# Reshaping a minibinder against a DUF1349-domain protein

The target was a DUF1349-domain-containing protein from Leotiomycetes.

Target sequence: MSRLAFNSSTTSPPPPPSSTSFKLIAQPKTDIWRKVGPPEVSRFNAPILYKKITLSSFQRMRVTVSANWDTLYDQGGLILVIPQPDGTKKWVKSQIEFFQDEPFISTVSADRGADMSLLQTELKGERKNEVTLEFRKEHNALWVYVVDGEKRVPIREVTWVFGGGEDQDCWVGVFAARPGIDAQDKNRGLAVDFKGFELDVM

Starting binder sequence: RRRRIRADDLDDVLYLDQDVSKLSAADRFEQAYSIVMAAAADDPTDAELLEFAREMGRQFALSPEDLARLQAESLRKYRERR

Computed backbone of the complex, before any changes:
């Protein structure tokens, strides 16, 4: 049985994600990754908090994500997942990702295998542990942005996401992962903070 | 059109795909509490909030003591916000 749903009022309140904050706690050795190989790697054991929607209805989602990133490959951000009939999953994630002892902004597209890009969170010479990320459906493609105040800075286009059948399910939401371990405490997880989550569907 | 702007609309459910058996009792409580407070932004009745907290207690395998604490703290914090 899935999660409980509330009985909502007929009133249309302000969007809760802009005022809402929550956490995901990712245990060590969790990841979302796929290599075609050899050797083949398929990992999909990281926590995801998500809603199920029809893929064609997706319009936009965004979140502000932050954490004390300190262990190689620590991650947190947005994810869109398209389960396939054969049991595999295609997905796009975009996150802060800790790499070379710094937080980077990372976007990974996994149609067949993971295809990653990285860019510095300190484009203006300062490190940041927090970023606002946004996925948007534009011209039948998925666009990924870093949001800076009123500006949306494009960082990735993924052209295959909406090219399948109209009735596909997808999972959209947030995720956290700690692929490595903290050498000082091998069981310590990563707490990732999310605020201002918004999801628009049509 | 605004269906998702009301993110926790009762026709939609939140799903957590996580192996909760790997979390400590403290982490399970913290995770459950965070989700309950995120859902409280949809302005439930007290009864609705407590029932949602009960469901989160079930999903995160909280002890009876921790479930009671979750419900009490969630309701208290929610009422302070009003």

All structures and binding changes described here were computed predictions, not laboratory observations.

## The binder's second strand and nearby positions

The first round swapped arginine 6 to asparagine, in a loop, and leucine 16 to isoleucine, in the second strand. The takeaway was that predicted binding improved greatly, and this variant became the reference, the design to build on and compare against.

Ile16 rested against target Leu49, as leucine had, while position 6 went from grazing target Ser12 to grazing Ser2 and Leu4. The binder shifted: its Arg3 paired backbones with target Val201, its Asp17 met target Trp171, and its Asp42 met target Leu4. This new seating may have mattered more than either side chain's own contacts.

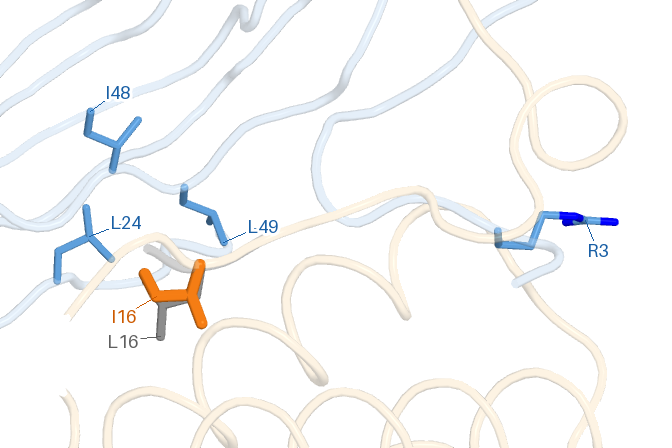
Leucine 16 to isoleucine near target Leu24, Ile48 and Leu49, with the old side chain gray, the new one orange and target residues blue. The close-ups each come from a single predicted structure, whose polar contacts are dashed; some don't hold up in repeat predictions, and the text doesn't count them.

The next round swapped leucine 10 to isoleucine and isoleucine 16 back to leucine. Honestly, the mutant looked like a step backward in the predictions, and it was dropped. Loop position 10 had no stable target contact either way, and position 16 stayed on target Leu49, but the binder moved and its Asp42 left target Leu4. Branched isoleucine favors strands and may have suited position 16 better, though neither round isolated that swap.

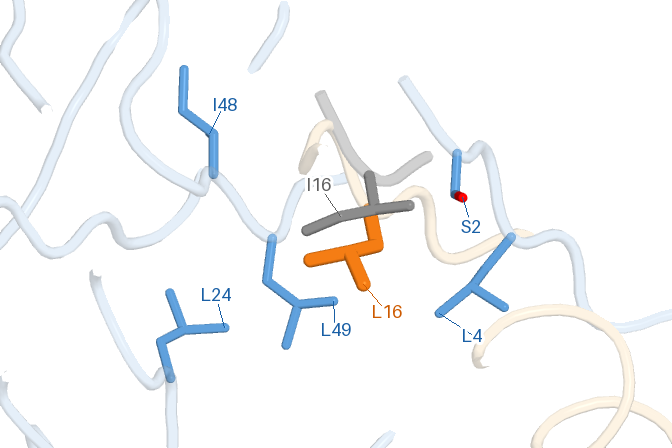
Isoleucine 16 to leucine, near target Leu24, Ile48 and Leu49.

Two loop swaps followed, alanine 7 to leucine and valine 13 to lysine. The modelled complex held together more tightly than the reference, and both were kept.

Ala7 had only skimmed the target's first residues, whereas Leu7 lay against target Phe22 and made a backbone hydrogen bond to target Lys51. Position 13 traded target Met1 for a light touch on Tyr50, Lys51 and Lys52. Binder Ile5 and Asn6 gained backbone bonds to target Leu199 and Lys51, respectively, while binder Asp42 lost target Leu4. Leucine's longer nonpolar reach may have helped settle the loop.

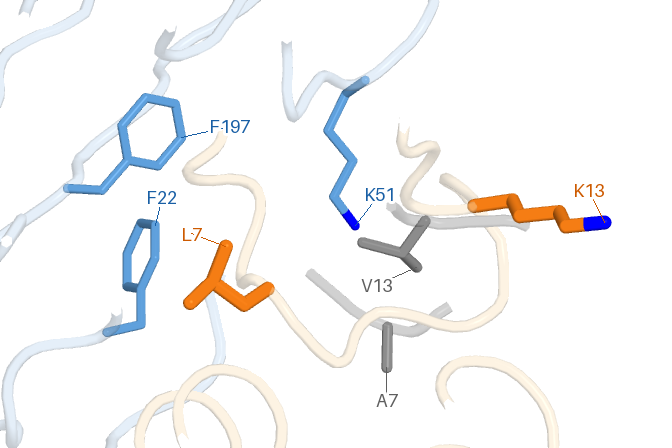
Alanine 7 to leucine and valine 13 to lysine near target Phe22, Lys51 and Phe197, with the old binder overlaid on the new pose.

Introduced into the reference, tyrosine 15 to phenylalanine and aspartate 42 to tyrosine produced essentially no net change in predicted binding, and neither was kept. Phe15 preserved the backbone pairing with target Tyr50 and the contacts with Tyr50 and Lys52, suggesting that the hydroxyl was dispensable. As the binder shifted, Tyr42 in its first helix reached target Pro17 and Ser18, hydrogen-bonding to the latter's backbone, and its Arg4 met target Pro14. These additions brought no evident benefit.

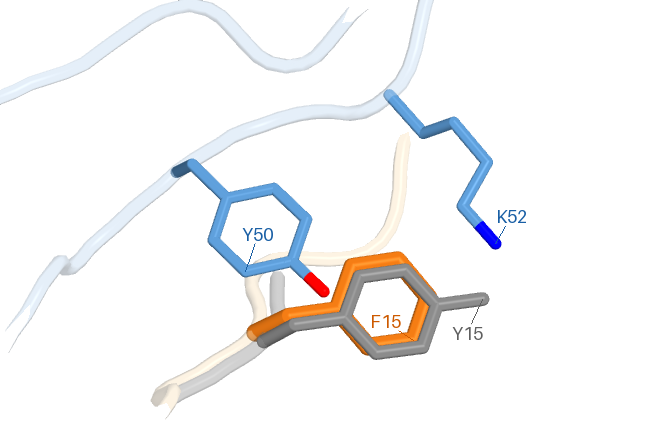
Tyrosine 15 to phenylalanine, beside target Tyr50 and Lys52.

With leucine 14 to valine and serine 34 to glutamate, the binder was predicted to bind far less tightly, so the reference stood. Loop residue Leu14 had covered target Leu49, Tyr50 and Lys51. Ser34, in the first helix, had sat against target Phe22 and bonded to the backbone of target Lys23. The variant could not be placed reliably, so any explanation was a guess: valine may have been too short, or glutamate too large and charged.

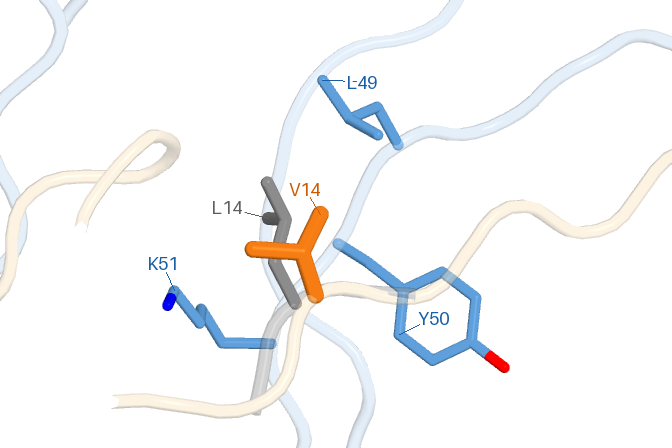
Leucine 14 to valine, with target Leu49, Tyr50 and Lys51.

Computed affinity following aspartate 12 to alanine and glutamate 48 to aspartate turned out much lower, and both swaps were discarded. Position 48, in the second helix, had no lasting target contact in either form. In the loop, Ala12 lost the backbone bond that Asp12 had made to target Lys51.

The strand pairing also slipped: binder Lys13 replaced Tyr15 opposite target Tyr50, Tyr15 left target Lys52 and bonded to the backbone of target Phe44, and binder Leu14 lost target Lys51. Asp12 may therefore have held the loop in a shape that kept the strands aligned.

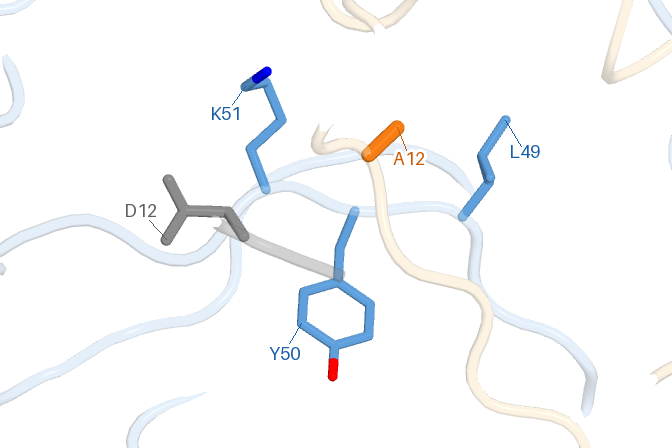
Aspartate 12 to alanine near target Leu49, Tyr50 and Lys51, with the old binder overlaid on the new pose.

## The loops around the first strand and before the first helix

Next came arginine 1 to methionine and leucine 23 to valine. The takeaway was that predicted binding improved, making this the new reference. Position 1 still only brushed target Val201 and Met202. Leu23 had touched target Ile25 and Gln27, while Val23 kept only Gln27, and in the shifted complex binder Glu30 settled against Ile25. The smaller residue may have let the helix sit better, though removing a charge at position 1 could also have helped.

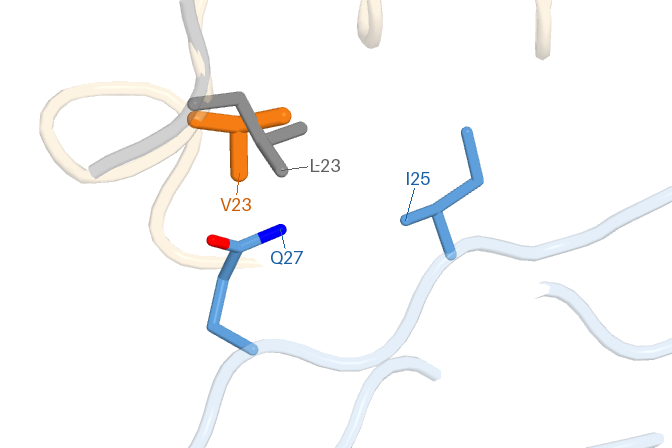
Leucine 23 to valine, beside target Ile25 and Gln27.

The following round swapped asparagine 6 to glutamate and valine 23 to histidine. Frankly, this mutant looked like a large step backward in predicted binding, and it was set aside. His23 still touched target Gln27, but Glu6 lost the backbone bond to target Lys51. As the binder moved, its Gln18 lost a bond to target Ile25, its Gln31 left target Leu24, and its Ile35 left target Phe22. Either loop swap could have unseated the helix.

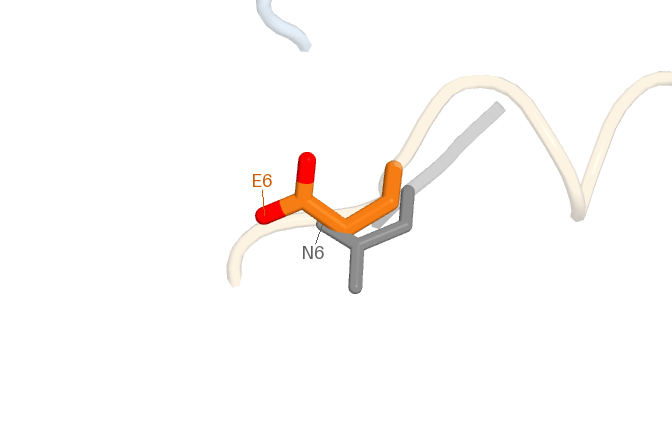
Asparagine 6 to glutamate, with no target residue near enough to draw.

After asparagine 6 to tyrosine and isoleucine 35 to leucine, the modelled complex was about as tight as the reference, which stayed in place. Despite a shift, Tyr6 kept the backbone bond to target Lys51, and Leu35, in the first helix, kept isoleucine's contacts with target Phe22 and Leu49. The bond at position 6 evidently did not require asparagine.

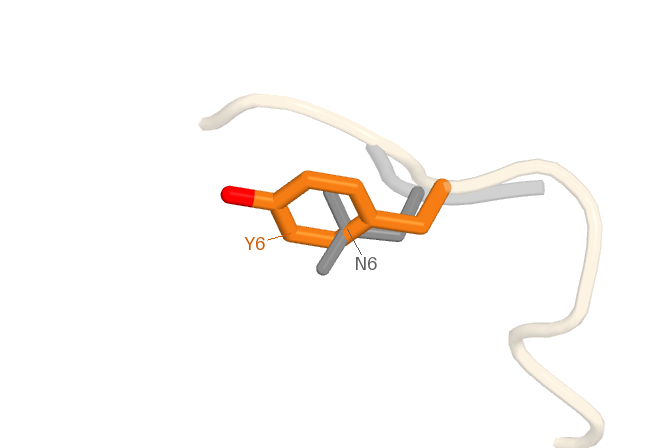
Asparagine 6 to tyrosine, with no target residue near enough to draw.

Placed in the reference, valine 23 to isoleucine and alanine 41 to leucine produced a loss in predicted binding and were not kept. Ile23 remained on target Gln27, while position 41, in the first helix, exchanged faint contact with target Ser18 and Thr20 for faint contact with target Asn7. Both swaps added bulk, but the contacts did not explain the loss.

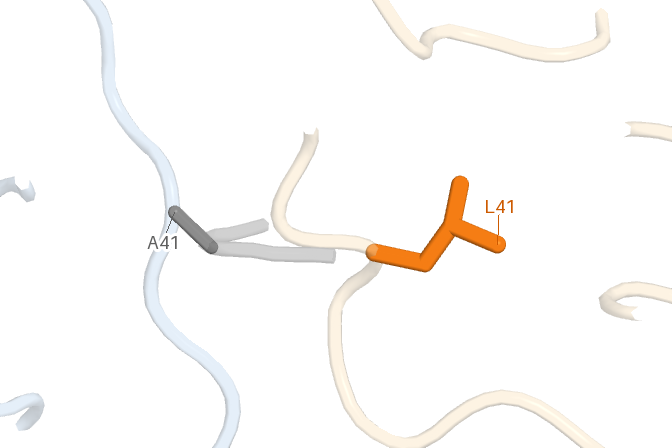
Alanine 41 to leucine, with the old binder overlaid on the new pose and no target residue near enough to draw.

## The face of the first helix

With glutamine 31 to tyrosine and arginine 81 to threonine, the binder appeared in the model to bind far less tightly, and the reference was retained. Gln31 had lain against target Leu24 and Ile25 and hydrogen-bonded to the Ile25 backbone, whereas Arg81, in the third helix, had no stable contact. No trustworthy arrangement emerged for the variant, but replacing a flexible amide with a bulky ring seemed the likelier cause.

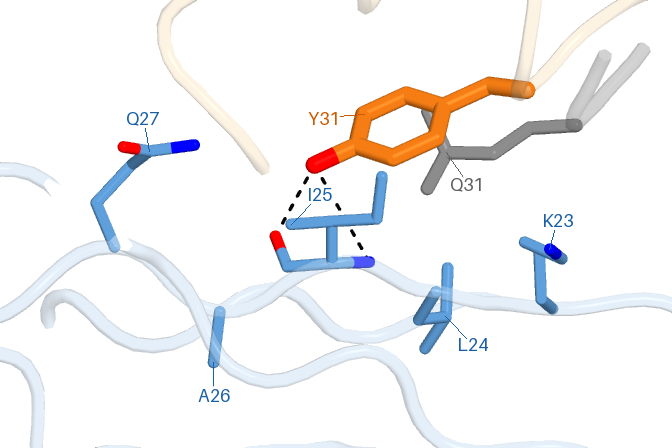
Glutamine 31 to tyrosine, with target residues Lys23 through Gln27.

Predicted affinity following isoleucine 35 to leucine and lysine 77 to glutamate turned out roughly unchanged, and neither swap was adopted. Leu35 again matched isoleucine's contacts with target Phe22 and Leu49. Position 77, in the third helix, went from no lasting contact to grazing target Pro16. The nonpolar patch facing position 35 seemed to accept either isomer.

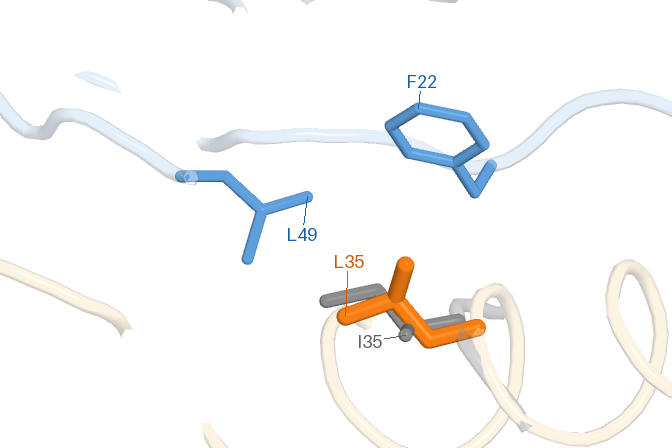
Isoleucine 35 to leucine, beside target Phe22 and Leu49.

For tyrosine 15 to lysine with alanine 38 to glutamate, the takeaway was that predicted binding deteriorated sharply, so the pair was dropped. Lys15 lost the backbone pairing with target Tyr50 and the contacts with Tyr50 and Lys52, and Glu38 lost alanine's contact with target Phe22. The binder shifted, and its Leu14 left target Lys51. Charged side chains probably made poor substitutes where a ring and a methyl group had met aromatic residues.

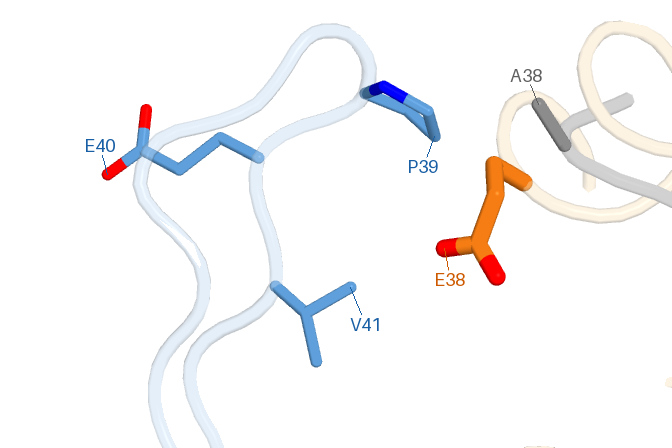
Alanine 38 to glutamate near target Pro39, Glu40 and Val41, with the old binder overlaid on the new pose.

Another round swapped glutamine 31 to phenylalanine and alanine 38 to phenylalanine. Honestly, the mutant looked like a major setback in the predictions, and the reference stood. Phe31 still touched target Leu24 and Ile25 but could not supply glutamine's hydrogen bond. Phe38 left target Phe22 for Leu49, Tyr50, Lys51 and Phe197, with the binder docked differently. The original arrangement may have had no room for the added rings.

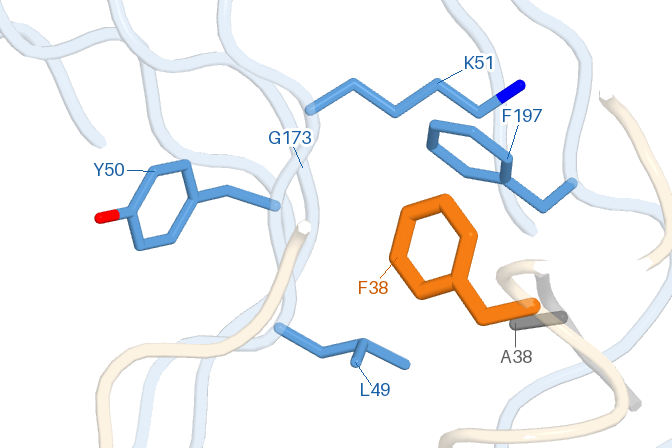
Alanine 38 to phenylalanine near target Leu49, Tyr50, Lys51 and Phe197, with the old binder overlaid on the new pose.

After isoleucine 35 to alanine and threonine 45 to aspartate, the complex was predicted to be far weaker than the reference, and neither swap was kept. Loop position 45 had no stable target contact before or after. Ala35 only grazed target Phe22 and no longer reached Leu49, probably leaving that nonpolar patch underfilled. A new salt bridge from the shifted binder's Arg2 to target Asp200 did not compensate.

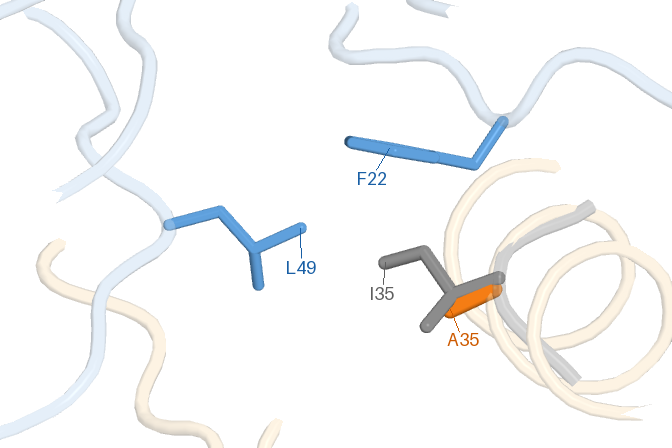
Isoleucine 35 to alanine, beside target Phe22 and Leu49.

## The whole interface

The best design carried Met1, Asn6, Leu7, Lys13, Ile16 and Val23, and was predicted to bind far better than the start, with a confidently modelled interface.

Final binder sequence: MRRRINLDDLDDKLYIDQDVSKVSAADRFEQAYSIVMAAAADDPTDAELLEFAREMGRQFALSPEDLARLQAESLRKYRERR

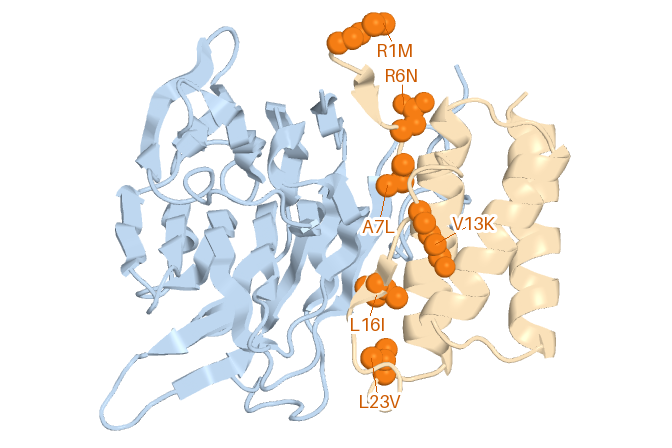
The final complex, with the target pale blue, the binder pale orange and side chains that differ from the start as orange spheres.

The predictions favored a binder that paired backbones with two target strands: binder Arg3 and Ile5 with target Val201 and Leu199, and binder Tyr15 and Asp17 with target Tyr50 and Ile48. Between these, binder Asn6, Leu7 and Asp12 offered backbone bonds to target Lys51, while binder Arg4 formed salt bridges with target Glu198 and Asp200. The favored binder had nonpolar Leu14 and Ile16 against target Leu49, an aromatic ring at 15 and a compact valine at 23.

Along the first helix, which faced target Phe22 through Ile25, binder Glu30 formed a salt bridge with target Lys23. Here the predictions favored hydrogen-bonding glutamine at 31, small residues at 34 and 38, and isoleucine or leucine at 35. They disfavored variants with rings at 31 or 38, glutamate at 6, 34 or 38, lysine at 15, or shorter side chains at 12, 14 or 35. Because swaps always came in pairs, each single-position preference remained an inference.